# Designing a minibinder for a high-potential iron-sulfur protein

A leucine set beside a proline in a loop is the landmark of this site on a high-potential iron-sulfur protein from Gammaproteobacteria. The binder is a helical miniprotein of 68 residues. All structures and binding effects described here are computed, and however plausible, none has been measured.

Target sequence: MEPDQSTGEQPTESSAADADADAADAQAGSQDASANETQPKLSEDSPQAKRLAYVHDADDVIASEQPRYEEGQQCTNCQLYQGTPDDEWAGCPLFAGKLVKGTGWCNAYAPRSG

Starting binder: SPVDRLIYILRNHPKPEDPPFIPILEVAVEMASPSKRRELLDVLKSKDPSKASKVDRKRFYEALRALQ

This is the structural model for those sequences.
Amino acid sequence: MEPDQSTGEQPTESSAADADADAADAQAGSQDASANETQPKLSEDSPQAKRLAYVHDADDVIASEQPRYEEGQQCTNCQLYQGTPDDEWAGCPLFAGKLVKGTGWCNAYAPRSG
Amino acid sequence: SPVDRLIYILRNHPKPEDPPFIPILEVAVEMASPSKRRELLDVLKSKDPSKASKVDRKRFYEALRALQ
């Protein structure tokens, strides 16, 4: 009688989809991810993003609508970005529970000039 | 917590006319629980928005009203 689930059933689903990986991976050694492994990415269409005029690419900012924008501003050099410049996505306290893109921008941008 | 971090930033940012005070304030108002709204109210009472633009002063006072 074969075992049950441990038979050769793991091929592949690496492209996943899914959303659903809560199983084993929830916490085991799964830290290292570099893509959306812990929190969902902020959608530019979400109410939170729209309130701050967030865009994933600072080059998409419309300067006539965003007078606070200055060239060179993006999340990776914002004091609120919770990642390093090498992180393509990281948290931001303005968007709790979501990741912002490091090349993004929003009108709450605060330079790290500290 | 994210709200506590926003409150800390607002408390230590003395000039409401300087970005990003007003946008951060509006997010904090939306996120705050009742107890955090009282902390936000205390922070706003210590700030002077008179040098902010007309639009930003309106947003400041709308946030103040929403917290009360």

In the starting model, the binder's first helix lies against that landmark, target P93 and L94. Its second helix runs past target A110, A108, L94 and R51, while a loop and its fourth helix approach target R68. Each variant makes substitutions in the binder and is compared with the baseline, the best design up to that point.

## L to I at position 6

Predicted affinity stays about level. Isoleucine packs against target P93 and L94 from the first helix just as leucine does, suggesting that this nonpolar patch accepts either shape. The baseline keeps leucine.

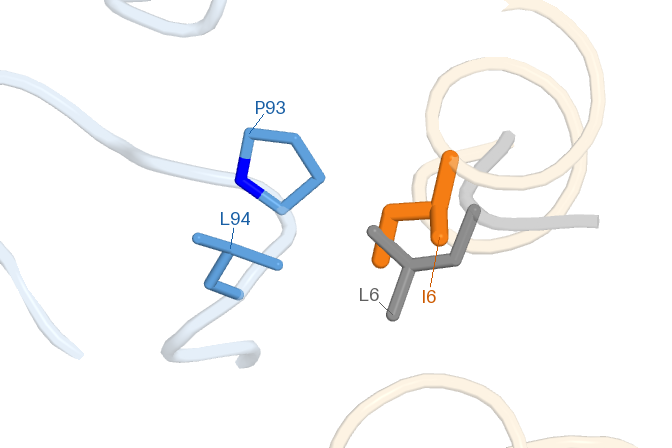
L to I at position 6 beside target P93 and L94, with the old side chain gray, the new one orange and target residues blue. Each close-up shows one of several predicted models, with close polar atoms joined by dashes; the description keeps to bonds found in a majority of the models.

## L to V at position 6 and I to L at position 24

Predicted affinity falls, and the variant has no reliable placement on the target. In the baseline, binder L6 and I24 meet target L94 from neighbouring helices. A shorter valine and a differently branched leucine may fit it less snugly, though their effects cannot be separated.

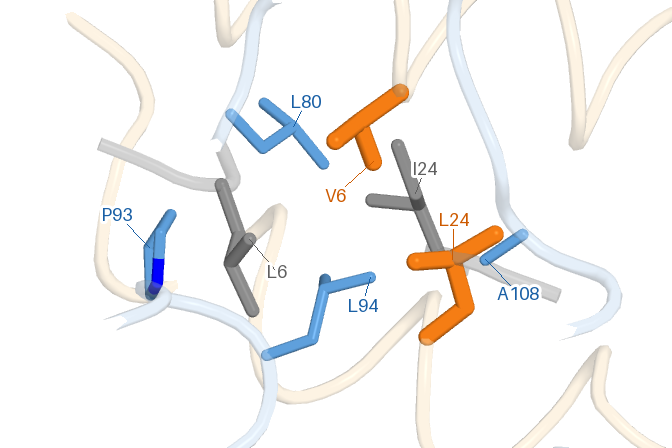
L to V at position 6 and I to L at position 24, with target L80, P93, L94 and A108.

## L to M at position 6 and E to K at position 30

This pair lowers predicted affinity and leaves the binding mode uncertain. Binder E30, in the second helix, forms a salt bridge with target R51, which lysine would be expected to repel. The more flexible methionine could also matter.

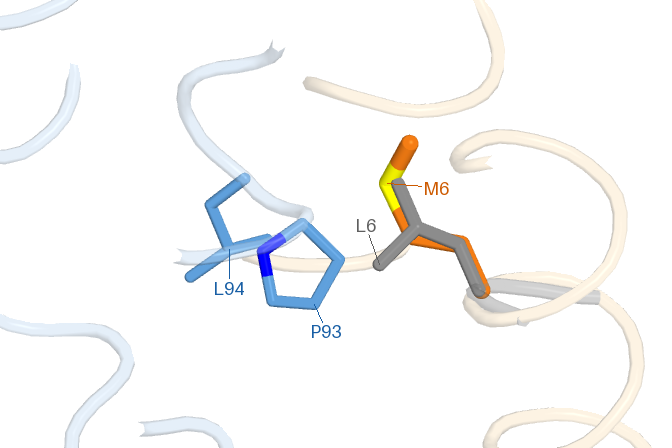
L to M at position 6 near target P93 and L94, overlaid on the baseline pose.

## K to R at position 15 and D to N at position 56

Predicted affinity falls, with no dependable pose. Binder K15, in a loop, has no stable target contact, whereas D56 in the fourth helix pairs with target R68. Neutral asparagine cannot keep that salt bridge, one possible contributor to the decline.

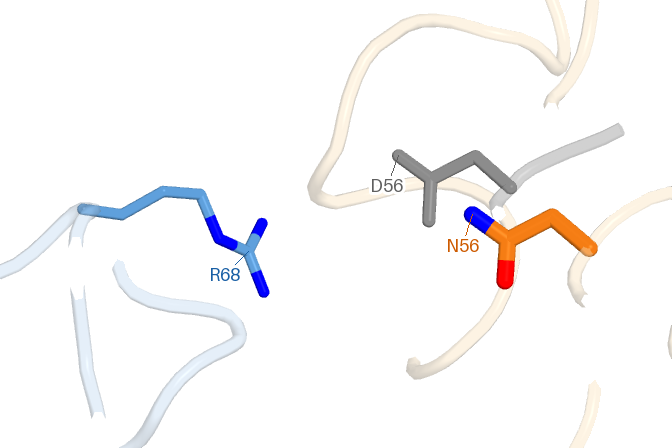
D to N at position 56 beside target R68.

## H to R at position 13 and L to I at position 64

Predicted affinity rises, and this variant becomes the baseline. In the first helix, R13 hydrogen-bonds to target Q79, where histidine had no lasting contact, plausibly because arginine reaches farther. Position 64, in the fourth helix, makes no stable contact with either side chain, and binder I24 loosens from target L94. The gain belongs to the pair.

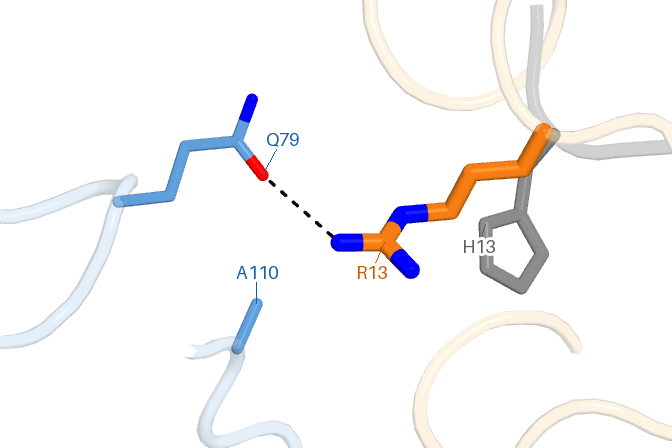
H to R at position 13, with target Q79 and A110.

## E to Y at position 17 and D to N at position 56

Predicted affinity falls sharply, and no clear pose emerges. Neither the binder's loop residue E17 nor its D56 holds a stable target contact in this baseline, so direct contacts do not explain the loss.

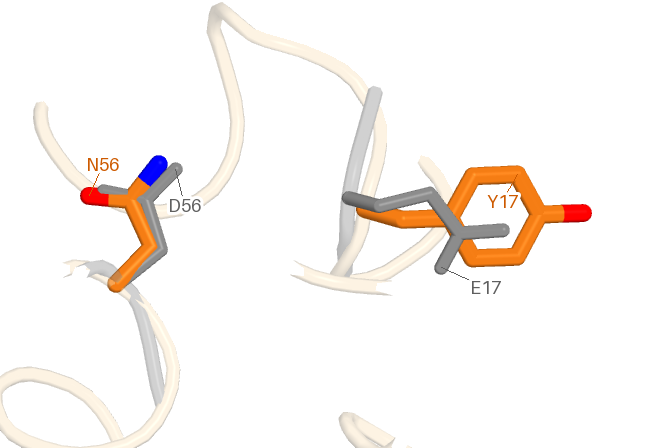
E to Y at position 17 and D to N at position 56, overlaid on the baseline pose with no target residue close enough to show.

## P to E at position 19 and P to D at position 20

The result is a steep fall in predicted affinity, without a trustworthy pose. Binder P19 rests against target R68, and P20, at the start of the second helix, against target A108 and A110. Acidic replacements remove rigid rings and put charge near small nonpolar side chains, and either effect could be costly.

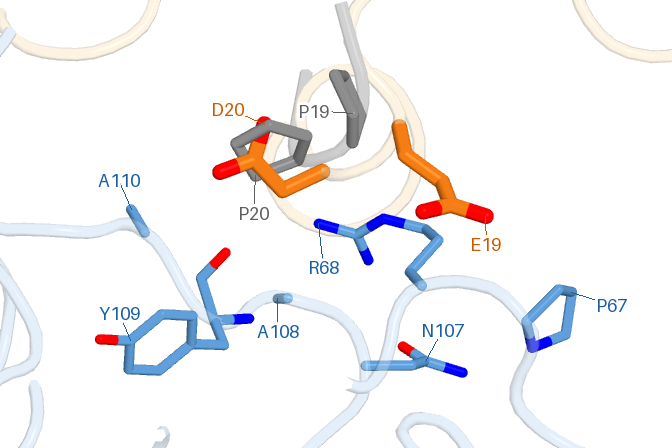
P to E at position 19 and P to D at position 20, overlaid on the baseline pose near target R68, A108, Y109 and A110.

## I to V at position 24 and E to N at position 30

Predicted affinity falls a long way, and the placement becomes unreliable. Binder I24 only grazes target L94 and A108, and valine is shorter still. Asparagine gives up the charge that pairs binder E30 with target R51, a plausible cause, though not an isolated one.

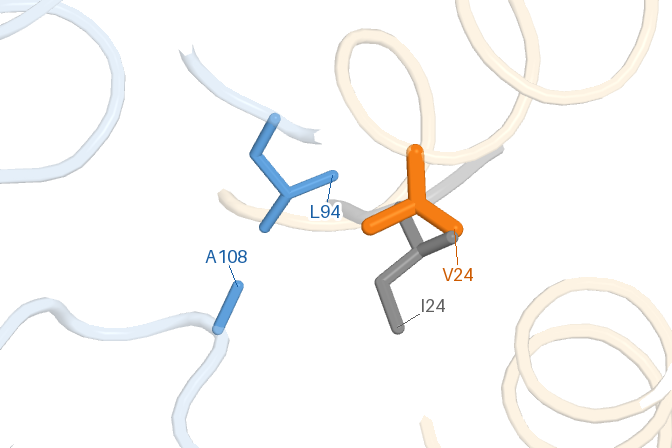
I to V at position 24, with target L94 and A108.

## P to L at position 14

Predicted affinity rises, so L14 joins the baseline. Neither proline nor leucine at this loop position touches the target consistently, but the backbone of binder P19 gains a hydrogen bond to target R68. Removing the proline may let the loop settle differently, an indirect benefit.

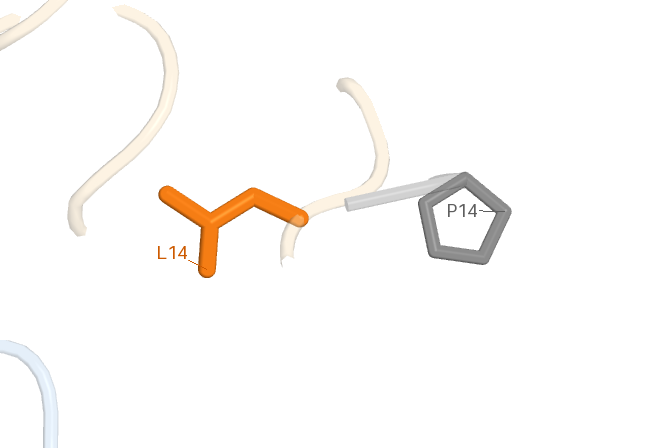
P to L at position 14, with the old binder overlaid on the new pose and no target residue close enough to show.

## V to W at position 27

This substitution brings a large fall in predicted affinity and no credible pose. From the second helix, binder V27 packs against target L52 and L94. Tryptophan is also hydrophobic, but its rings probably need more room than these leucines allow.

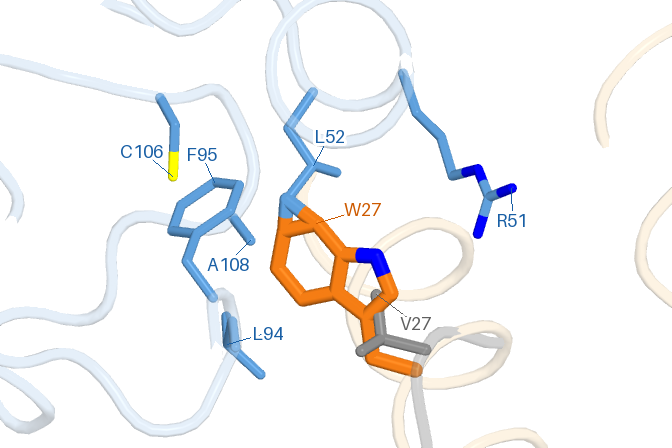
V to W at position 27 among target R51, L52, L94 and F95.

## I to L at position 9 and I to A at position 24

Predicted affinity is essentially unchanged, and the baseline stands. The pose shifts, however. Position 9, in the first helix, trades target Q79 and L80 for P93, while position 24 leaves target L80 and merely brushes L94.

Binder P19, P20 and P23 gain packing on target A108, L80 and L52, respectively. This may offset the loss of binder P2 from target P93, of binder L6 from target L94, and of the backbone bond to target R68.

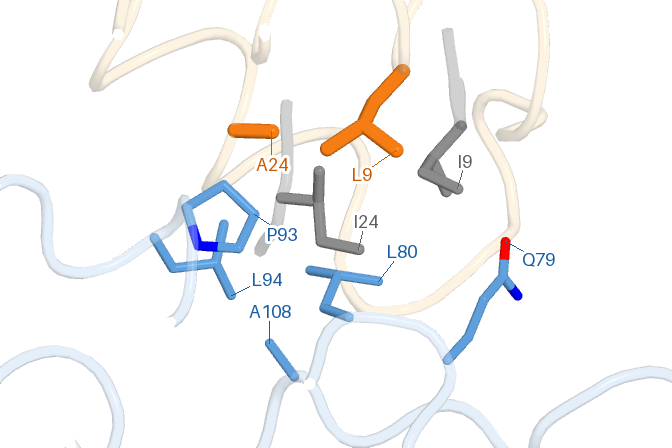
I to L at position 9 and I to A at position 24, with target Q79, L80, P93 and L94.

## E to T at position 26

Predicted affinity falls. Binder E26, in the second helix, makes a backbone hydrogen bond with target R51, whereas threonine keeps no stable contact. Threonine is less suited to a helix and lacks negative charge near the arginine, either of which may contribute.

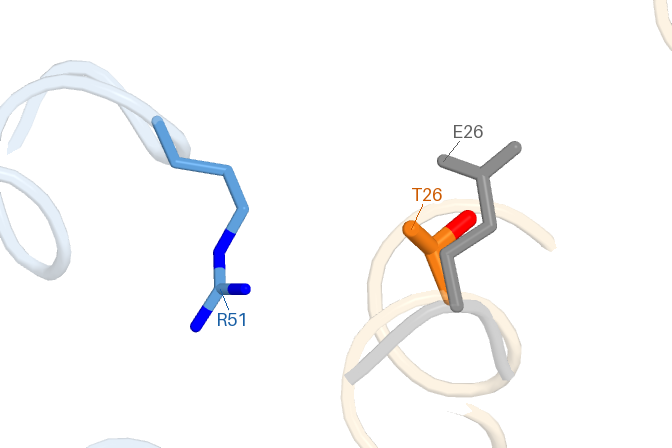
E to T at position 26 beside target R51.

## L to E at position 6 and P to L at position 20

Together these cause a sharp fall in predicted affinity, leaving the pose unresolved. Glutamate brings charge to the nonpolar patch of target P93 and L94, while leucine replaces the compact ring lying on target A108, Y109 and A110. Either could disrupt packing.

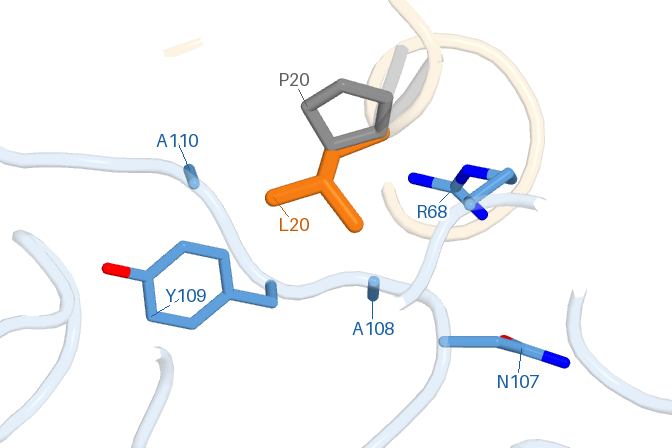
P to L at position 20, overlaid on the baseline pose near target A108, Y109 and A110.

## P to L at position 20

Predicted affinity falls steeply with this substitution alone, again without a reliable pose. Losing binder P20 is therefore enough for a large loss. Its contact with target A108, Y109 and A110 appears to depend on proline's shape or backbone restraint, beyond simple hydrophobicity.

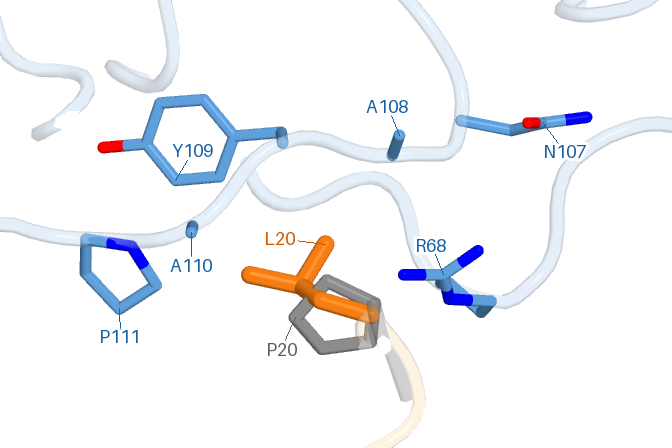
P to L at position 20, overlaid on the baseline pose near target R68, A108, Y109 and A110.

## R to K at position 5 and I to V at position 9

Predicted affinity rises, and both first-helix substitutions enter the baseline. Lysine packs on target P93 as arginine did, while valine touches target Q79 and L80 more lightly than isoleucine. Binder R13 also loses its hydrogen bond to target Q79. These contacts offer no clear reason for the gain.

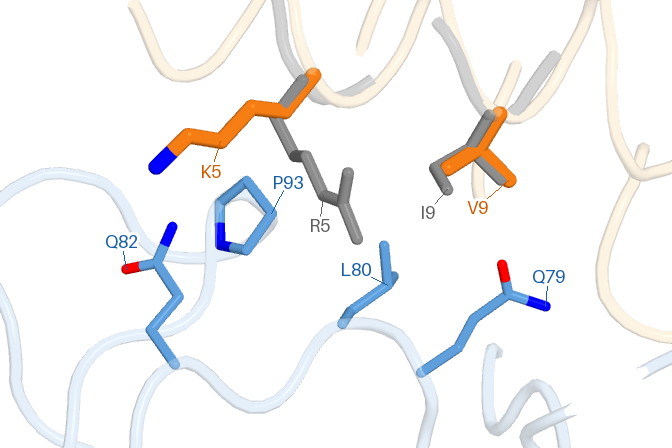
R to K at position 5 and I to V at position 9, with target Q79, L80, Q82 and P93.

## I to K at position 24

Here predicted affinity falls sharply, and the binder finds no convincing placement. Binder I24 packs against target L80 in this baseline. Lysine would carry a charge into nonpolar surroundings, probably shedding water with no partner to compensate.

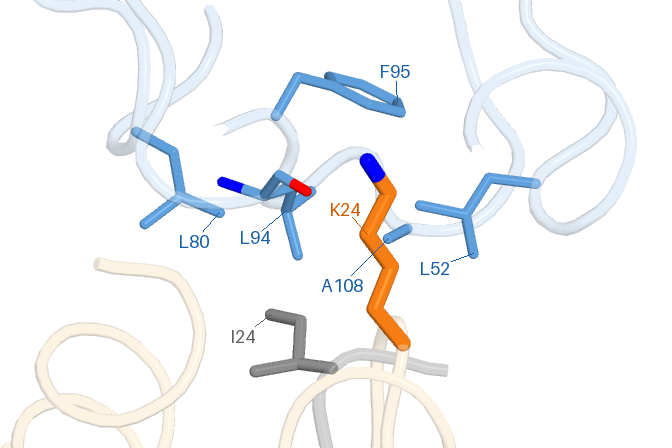
I to K at position 24, overlaid on the baseline pose near target L52, L80, L94 and F95.

## P to N at position 19 and V to D at position 27

A large fall in predicted affinity follows, with the pose in doubt. Asparagine may loosen the loop that packs on and hydrogen-bonds to target R68. Aspartate puts charge where valine meets target L52 and L94. Their separate costs are unknown.

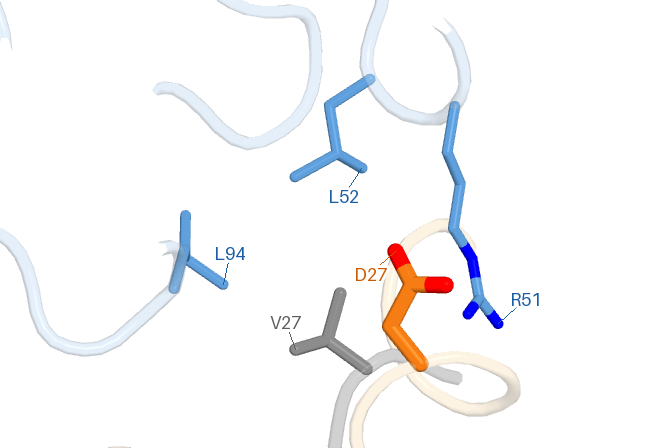
V to D at position 27, overlaid on the baseline pose near target R51, L52 and L94.

## L to A at position 6 and E to Q at position 30

Predicted affinity falls markedly, and no pose is dependable. Alanine offers little surface to target P93 and L94, while glutamine keeps glutamate's length but cannot form its salt bridge with target R51. Both losses may count.

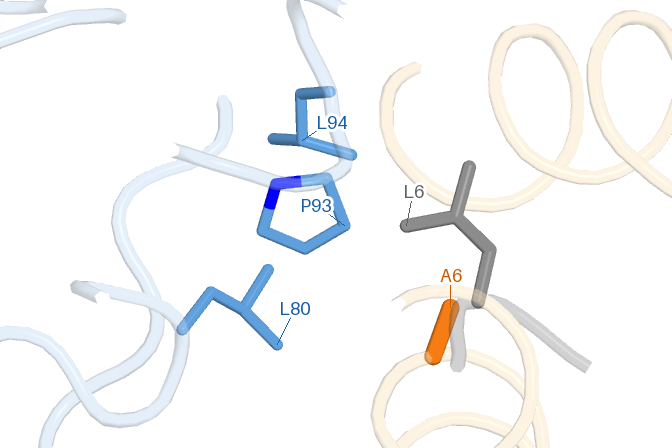
L to A at position 6, with target L80, P93 and L94.

## L to M at position 6 and E to G at position 26

Predicted affinity falls sharply. Yet methionine still packs on target P93 and L94, glycine keeps the backbone hydrogen bond to target R51, and binder I24 gains contact with target L94. The contacts do not account for the result, though glycine may destabilize the second helix.

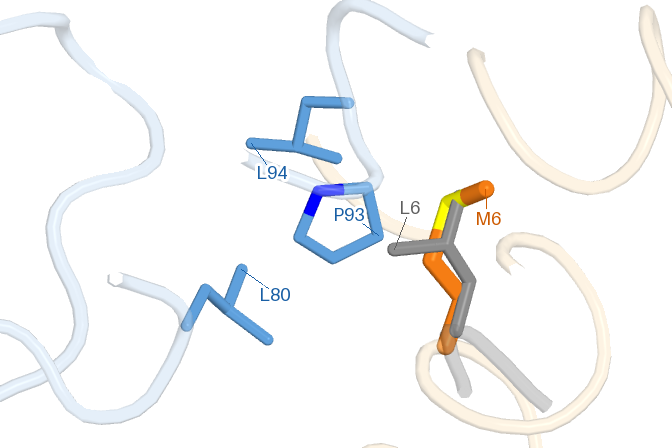
L to M at position 6, with target L80, P93 and L94.

## The final design

The best design combines R to K at position 5, I to V at position 9, H to R at position 13, P to L at position 14 and L to I at position 64. Its predicted affinity is far above that of the starting binder, and its interface is modelled with confidence.

Final binder: SPVDKLIYVLRNRLKPEDPPFIPILEVAVEMASPSKRRELLDVLKSKDPSKASKVDRKRFYEAIRALQ

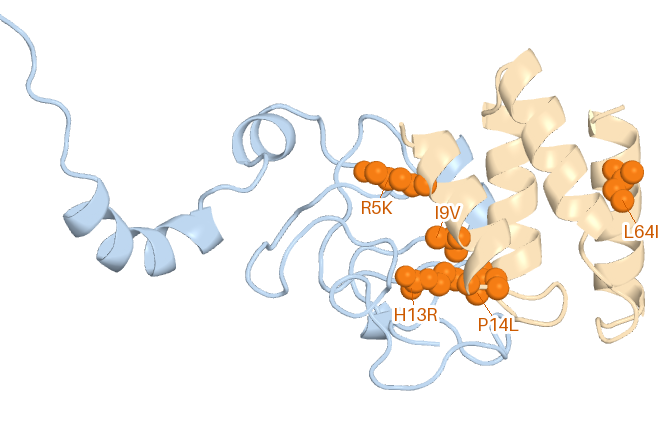
The final complex, with the target pale blue, the binder pale orange and side chains that differ from the start as orange spheres.

## What this target wants from a binder

The predictions favor a closely fitted nonpolar core. Binder position 6 suits leucine or isoleucine against target P93 and L94, supported by binder P2 and K5. Position 27 suits a compact valine against target L52 and L94. Position 24 is best kept nonpolar near target L80, with alanine tolerated in a paired variant that shifts the pose.

Around this core, the models favor proline at binder position 20 against target A108, Y109 and A110, with binder P19 meeting target R68 and binder P23 meeting target A108. They also favor glutamates at binder positions 26 and 30 beside target R51, although position 30 changes only alongside other substitutions.

The predicted liabilities are charge in the core, bulk at position 27, loss of proline at position 20 and probably poor helix formers at position 26. The predicted gains come from the margins, leaving the central side chains in place.